Engineer: How does a nanobody grip a patch of mostly beta strand, where lysines, an arginine and acidic residues mingle with a few nonpolar side chains? The target is a ModE family transcriptional regulator from Campylobacter, possibly just one domain.

Target: MQLSARNQLLVEISEVKRGAVNSEIIAKLDEGENLRAIITEQSEEALGLTVNKKVLFIFKASSVILGKVSNEKDLLISAANKIKGKVCDIKLGAVNAEVIIQTRSNHKISSIITNESVKNLDIKMGDEVLALIKASNILIGVNK

Starting nanobody: EVQLVESGGGLVQAGGSLRLSCVASGISVKNAFMAWYRQPPGNERDWVATITVVKTKYADSVKGRFTVSRDNAKNTLYLQMNSLEPEDTATYYCWDYWRKIWGQGTLVTVSS

This is the structural model for those sequences.
């Protein structure tokens, strides 16, 4: 299966927190760094999500918000996923840019932001940035 | 303990070639975010090339002449330098972006 979502991270589930309506799926990305998805309880049960299962966390590049780490202290953010990375590629388009970051665990996260945002944030190769990803914007895929 | 050790420098005639090595310990070079820099005598360190999980990028002054590669089995980053010019004379350093560490450097001298 090929998916239009540019981010498809192979991760291992470390915790499943089942709620009345939704379930929170936690996967370890690195020491002290987790990636969280919130899906319906029905989907969690149907996919058979259990601890130690390897799954794909899937999200669109347009759903990733980038922030500069130097401003981290001044802003509290409700996003469940705040992933540190370093800018490893910038692909400028006509209006939008694809900014790719590399995490400490060497995962690749793609974001699509406006060229104006690249300029306003002064995003450059090697910059440390924070990728903000809502847990509810993450789909989970499993292999049979 | 993370360490980077450069080697392979020496004296070479203009137009010649050298391959520099950066042996890493304590970190893996596989998919690592690393760079080569150089410091000409009496000057500041200049960026040469950066290798990431996505691509390798080169300074304009070395593009087409220098190539970065990895050997995961030897945990080593290489800088292949071809068509060397006297202005390439410098101490060459490797750099790891996440650990923010330098090696001790290896001297390259290009004679005319």
């Amino acid at each position: 299966m090929q998916l239009s979502a540019r981010n498809q991270l192979l991760v291992e589930i470390s915790e499943v927190k089942r709620g009345a309506v939704n379930s929170e799926i936690i996967a370890k990305l690195d020491e002290g760094e987790n990636l969280r998805a919130i899906i319906t309880e029905q989907s969690e049960e149907a996919l058979g999500l259990t601890v130690n299962k390897k799954v794909l966390f899937i999200f669109k590049a347009s759903s990733v918000i980038l922030g500069k780490v130097s401003n981290e202290k001044d802003l509290l953010i409700s996003a469940a996923n705040k992933i540190k990375g370093k800018v490893c590629d910038i692909k400028l388009g006509a209006v939008n840019a694809e900014v790719i970051i590399q995490t400490r665990s060497n995962h690749k996260i793609s974001s699509i932001i406006t060229n104006e945002s690249v300029k306003n944030l002064d995003i450059k190769m090697g910059d440390e940035v924070l990728a903000l990803i809502k847990a509810s914007n993450i789909l989970i895929g499993v292999n049979k | 303990e993370v360490q980077l050790v450069e080697s392979g420098g020496g004296l070479v005639q203009a137009g010649g070639s050298l391959r520099l090595s950066c042996v890493a310990s304590g970190i893996s070079v596989k998919n690592a975010f690393m760079a080569w820099y150089r410091q000409p005598p009496g000057n500041e360190r200049d960026w040469v090339a950066t290798i990431t999980v996505v691509k390798t990028k080169y300074a304009d002054s070395v593009k087409g002449r220098f190539t970065v590669s990895r050997d995961n089995a030897k945990n080593t980053l290489y800088l292949q330098m071809n068509s060397l010019e006297p202005e390439d004379t410098a101490t060459y350093y490797c750099w790891d972006y996440w650990r923010k560490i330098w090696g001790q450097g290896t001297l390259v001298t290009v004679s005319s």

Analyst: Every structure and binding outcome here is a computational prediction, not a measurement. Numbering runs sequentially along each chain and follows no antibody scheme.

Engineer: The first candidate combines the binder substitutions Thr52→Leu and Tyr97→Gln. Thr52 in CDR2 rests against target Cys88, and Tyr97 in CDR3 against target Lys86. What happens?

Analyst: Predicted affinity decreases, so the starting design remains the parent sequence, the one each candidate is built on and compared with. No reliable binding geometry emerges, and neither substitution can be singled out.

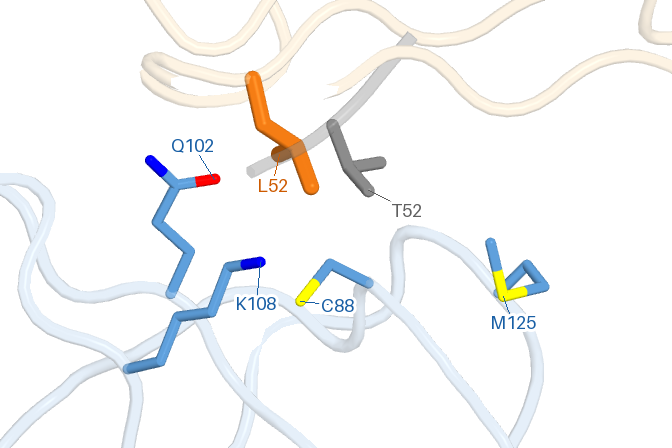
Thr52→Leu near target Cys88 and Gln102, with the old side chain gray, the new one orange and target residues blue. Each close-up shows one of several predicted models, with close polar atoms joined by dashes; some don't hold up in repeat predictions, and the text doesn't count them.

Engineer: What about Thr52→Asn alone, beside that same Cys88?

Analyst: It is predicted to strengthen binding and enters the parent sequence. Asn52 keeps the packing and adds a hydrogen bond to the Cys88 backbone, which plausibly outweighs binder Tyr97 loosening from target Lys86.

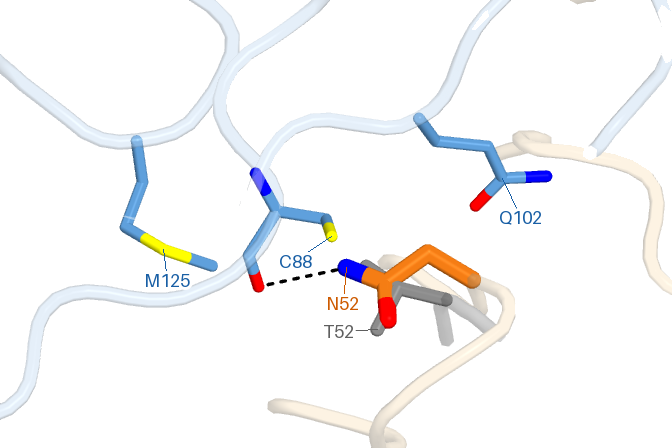
Thr52→Asn beside target Cys88, Gln102 and Met125.

Engineer: Phe33 in CDR1 lies across target Lys86, Val87, Cys88 and Gln102. How does Phe33→Val fare?

Analyst: It is predicted to bind far worse, and Phe33 stays. The nanobody has no dependable placement, probably because valine cannot span the surface the ring covers.

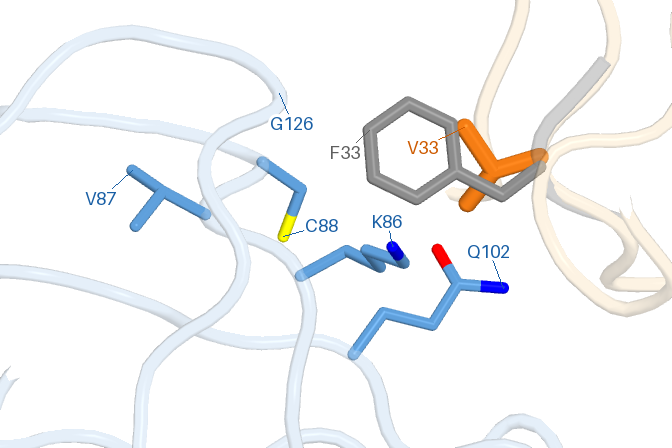
Phe33→Val overlaid on the parent's pose, with target Lys86, Val87, Cys88 and Gln102.

Engineer: Asn31 in CDR1 touches target Asn106 and hydrogen-bonds through its backbone to target Gln102. And Asn31→Leu?

Analyst: Predicted affinity is essentially unchanged, so Asn31 is retained. Leucine preserves both contacts, suggesting that neither needs the side-chain amide.

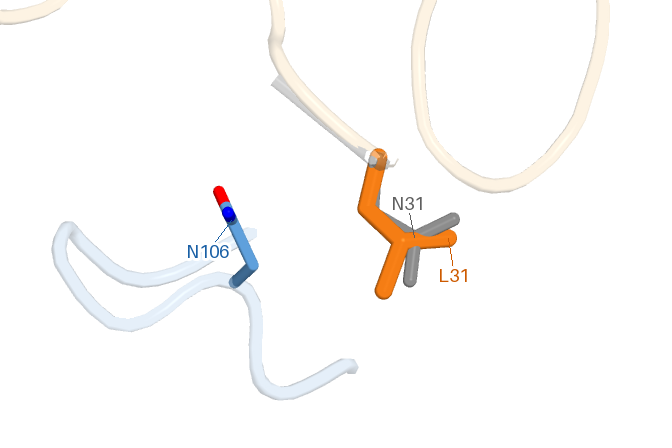
Asn31→Leu beside target Asn106.

Engineer: Suppose Asn31→Leu comes with Asn52→Tyr, replacing the residue bonded to target Cys88.

Analyst: The pair is computed to be strongly unfavorable and is dropped. Its contacts are uncertain, but Leu31 alone is neutral, so suspicion falls on Tyr52, whose ring may be too bulky here.

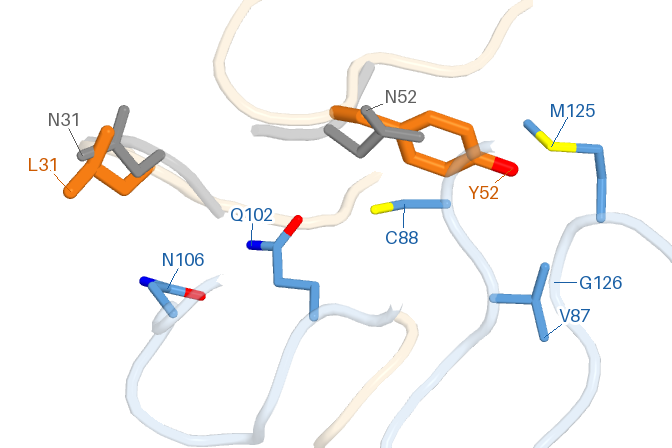
Asn52→Tyr and Asn31→Leu overlaid on the parent's pose, with target Cys88, Gln102 and Asn106.

Engineer: What does Phe33→Pro do, where the ring covers target Lys86 through Cys88?

Analyst: Predicted affinity decreases sharply, and the parent sequence stands. No convincing complex forms in the model. Proline removes the aromatic surface and may also distort the backbone.

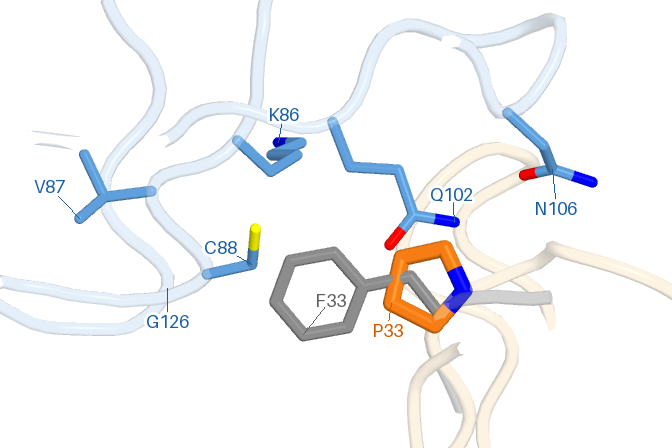
Phe33→Pro overlaid on the parent's pose, near target Lys86, Val87 and Cys88.

Engineer: Consider Asn31→Ser with Tyr97→Leu. Asn31 meets target Gln102 and Asn106, while Tyr97 now only grazes target Lys86 and Gly126.

Analyst: This candidate is predicted to bind worse and is set aside. Ser31 keeps the backbone bond but loses the Asn106 packing, and Leu97 just brushes Lys86. Binder Lys100 no longer sits close to Lys86. Reduced packing may explain the decline, though the substitutions' effects cannot be separated.

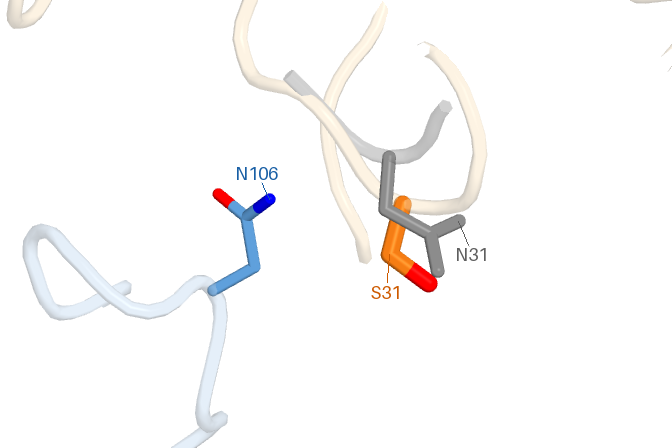
Asn31→Ser beside target Asn106.

Engineer: And Val29→Ile with Asn52→Thr? Val29 in CDR1 has no persistent target contact, whereas Asn52 bonds to target Cys88.

Analyst: Predicted binding stays about level, and the parent sequence is kept. Ile29 makes no lasting contact either. Thr52 gives up the hydrogen bond, while binder Tyr97 regains its packing against target Lys86. These contacts don't explain why reversing an earlier gain costs so little. Ile29 might compensate indirectly, or the bond's advantage may be modest.

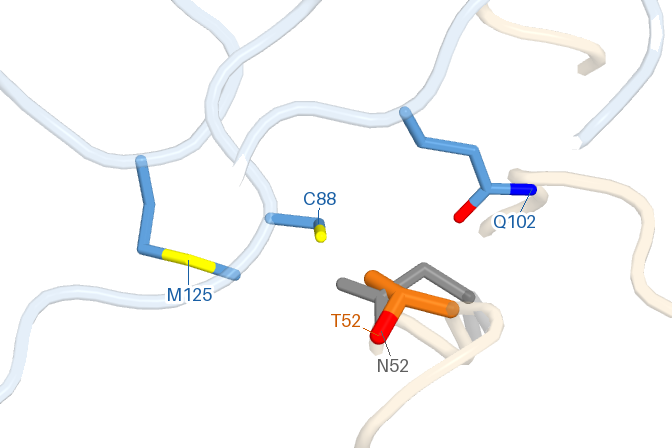
Asn52→Thr near target Cys88, Gln102 and Met125.

Engineer: Ala32 in CDR1 lightly touches target Gln102 and Asn106. What follows from Ala32→Leu?

Analyst: It is predicted to weaken binding, so alanine stays. The Leu32 backbone bonds to both residues, and binder Val53 reaches Asn106. However, binder Asn31 and Trp98 lose their bonds to Gln102, and Trp98 leaves target Lys84. The larger side chain seems to gain contacts by displacing its neighbors.

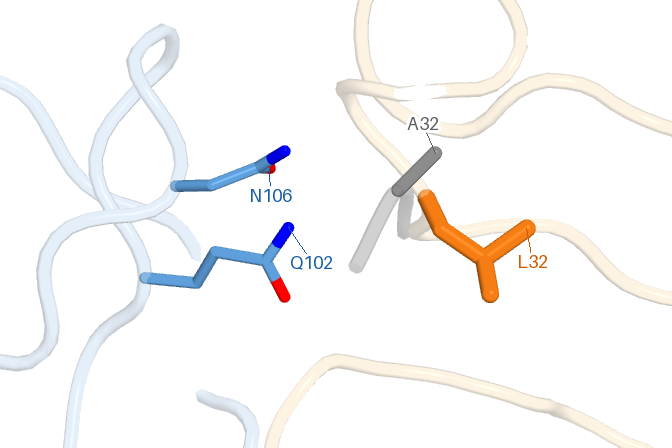
Ala32→Leu beside target Gln102 and Asn106.

Engineer: Lys100 in CDR3 sits near the like charge of target Lys86. What about Lys100→Glu?

Analyst: Predicted affinity increases greatly, and Glu100 joins the parent sequence. It forms a salt bridge with Lys86, so the likely reason is that attraction replaces repulsion.

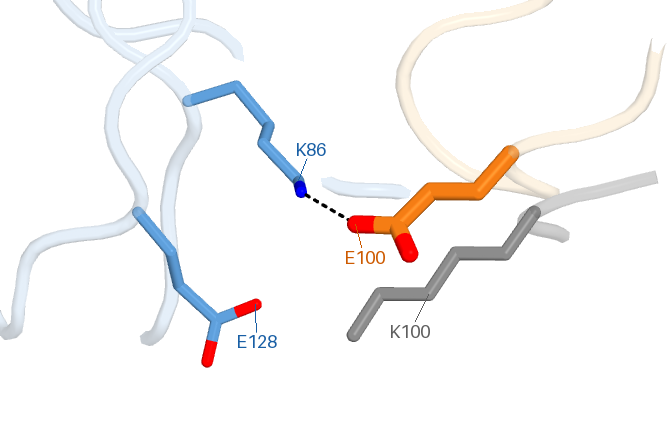
Lys100→Glu with target Lys86 and Glu128.

Engineer: In CDR2, Val53 contacts target Gln102 and Lys108, with a backbone bond to the former, and Val54 contacts target Asp89 and Ile100. How do Val53→Thr and Val54→Phe do together?

Analyst: They are predicted to weaken binding severely and are discarded. The model gives no trustworthy arrangement. Added polarity at 53, added bulk at 54, or both could be responsible.

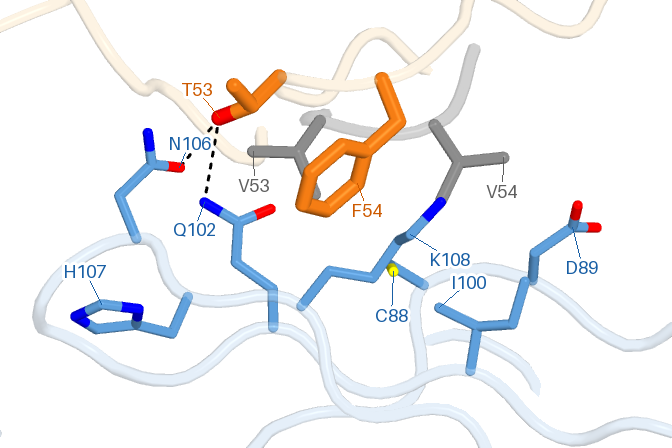
Val53→Thr and Val54→Phe near target Asp89, Ile100, Gln102 and Lys108.

Engineer: Trp98 in CDR3 lies against target Lys84, Gly85, Lys86, Thr103 and Arg104, and bonds to the backbone of Gln102 and Thr103. What does Trp98→Tyr give?

Analyst: A large decrease in predicted affinity, so Trp98 remains. Tyrosine bonds to the backbone of Lys86 and Gln102 and keeps some packing, but loses Lys84, Gly85 and the Thr103 bond. Its single ring probably cannot bridge the two strands as fully as the indole does.

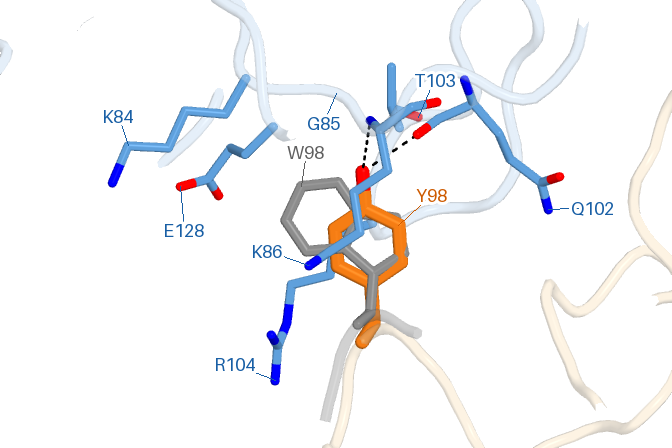
Trp98→Tyr among target Lys84, Gly85, Lys86, Thr103 and Arg104.

Engineer: Binder Phe33 now reaches target Met125 as well as Lys86, Val87, Cys88 and Gln102. What of Phe33→Leu?

Analyst: That is computed to be highly unfavorable and is not adopted. Leucine touches only Lys86. Elsewhere in the binder, Glu100 loses its salt bridge, Trp98 its bond to Gln102, and Tyr97 its contact with target Gly126. Taken with valine and proline, this suggests that the position needs a broad, flat ring as well as hydrophobicity.

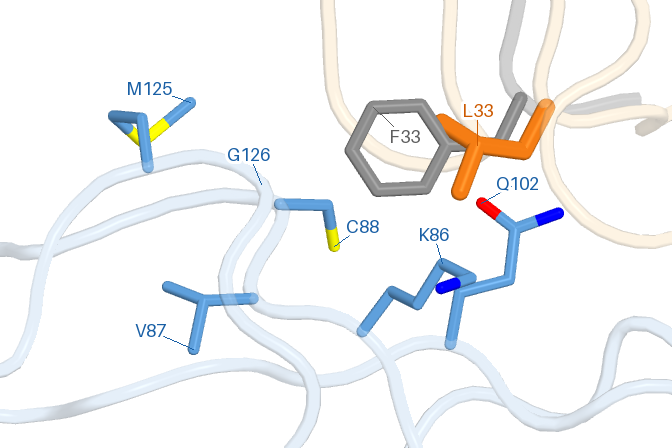
Phe33→Leu with target Lys86, Val87, Cys88, Gln102 and Met125.

Engineer: Take Val54→Leu with Tyr97→Glu. Val54 meets target Asp89 and Ile100, and Tyr97 now touches target Gly126 and bonds through its backbone to Lys86.

Analyst: The candidate is predicted to bind much worse, leaving the parent sequence unchanged. Leu54 adds contacts with target Cys88 and Lys108, and Glu97 lies against Lys86, but the Glu100 salt bridge disappears. A second acid may disturb that pairing, although Leu54 could also contribute.

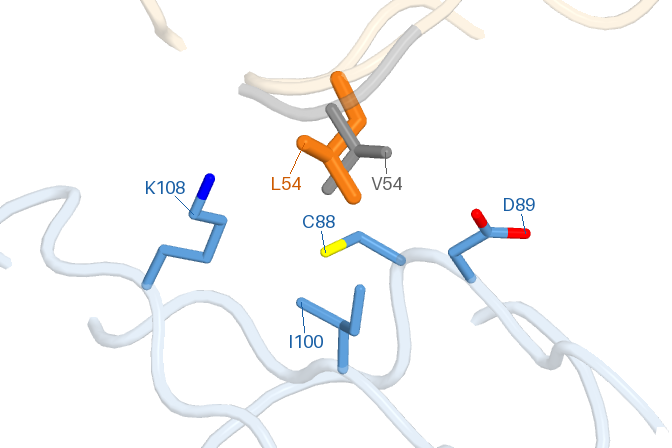
Val54→Leu near target Cys88, Asp89, Ile100 and Lys108.

Engineer: Arg99 in CDR3 rests against target Arg104, positive beside positive. How does Arg99→Tyr turn out?

Analyst: Predicted affinity decreases, so Arg99 stays. Tyrosine scarcely reaches Arg104, and although binder Phe33 gains target Gly126, Trp98 loses its bonds to the target backbone. Arginine may help position CDR3, which would offset the cost of its charge.

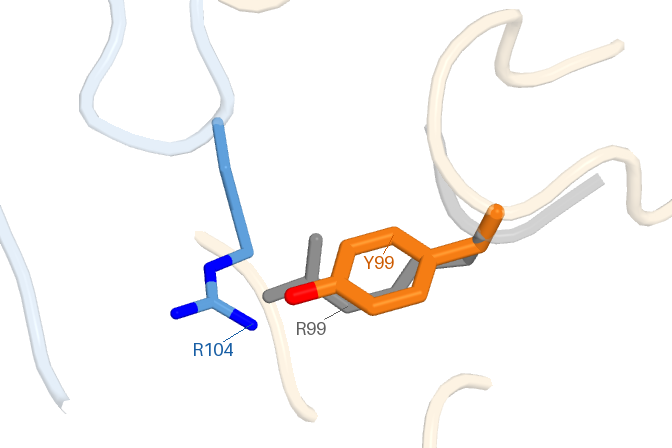
Arg99→Tyr beside target Arg104.

Engineer: And Ala32→Val, where alanine skims target Gln102 and Asn106?

Analyst: It is predicted to weaken binding greatly and is rejected. Val32 only brushes Gln102. Binder Asn31 loses its backbone bond, while Val54 and Lys55 lose packing against target Ile100 and Asp89, respectively. As with leucine, extra bulk here appears to shift the surrounding loops.

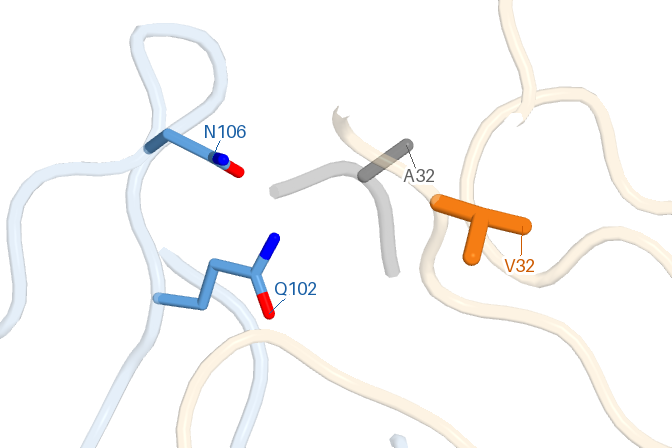
Ala32→Val beside target Gln102 and Asn106.

Engineer: In CDR2, Lys55 forms a salt bridge with target Asp89, and Lys57 makes glancing contact with target Met125. What about Lys55→Gly with Lys57→Tyr?

Analyst: The pair is computed to be favorable, and both enter the parent sequence. Gly55 has no stable contact, and binder Lys30 loses a backbone bond to target Asn106. Tyr57, though, hydrogen-bonds to Asp89 and the Cys88 backbone while lying against Asp89 and Met125. That plausibly repays the lost salt bridge, but neither substitution is assessed alone.

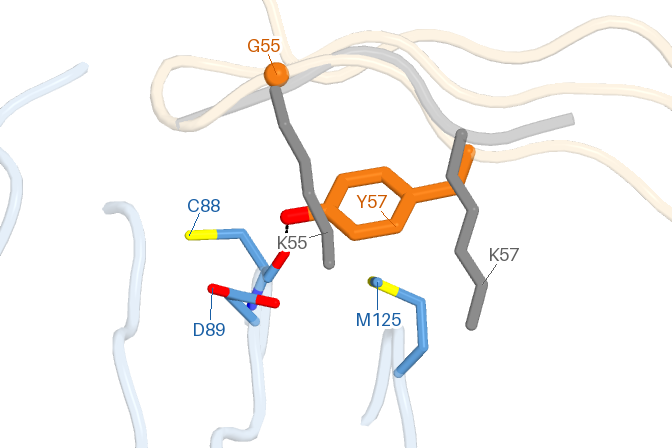
Lys55→Gly and Lys57→Tyr with target Cys88, Asp89 and Met125.

Engineer: Which design comes out best overall?

Analyst: The one carrying Thr52→Asn, Lys55→Gly, Lys57→Tyr and Lys100→Glu. It is predicted to bind far better than the start, with a confidently modelled interface.

Final nanobody: EVQLVESGGGLVQAGGSLRLSCVASGISVKNAFMAWYRQPPGNERDWVATINVVGTYYADSVKGRFTVSRDNAKNTLYLQMNSLEPEDTATYYCWDYWREIWGQGTLVTVSS

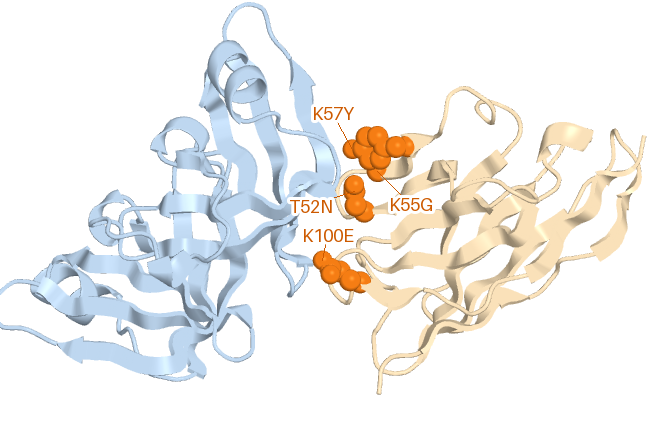
The final complex, with the target pale blue, the binder pale orange and side chains that differ from the start as orange spheres.

Engineer: So what does this target want from a binder?

Analyst: The predictions favor two aromatic anchors, Phe33 over target Lys86 through Cys88 and Trp98 reaching from target Lys84 to Arg104. They also favor an acid at binder position 100 facing target Lys86. Along target Cys88 and Asp89 they prefer hydrogen-bonding side chains, a compact Asn52 and a Tyr57 accompanied by Gly55. The binder backbone at 31 and 53 holds target Gln102, and position 31 accepts leucine as well as asparagine.

They disfavor shrinking either anchor, enlarging Ala32 and, probably, adding bulk at 52. Val53, Val54 and Tyr97 are best retained, though that evidence comes only from paired substitutions. Nor should every like-charge pair be removed on sight: reversing Lys100 increases predicted affinity, whereas replacing Arg99 with tyrosine decreases it.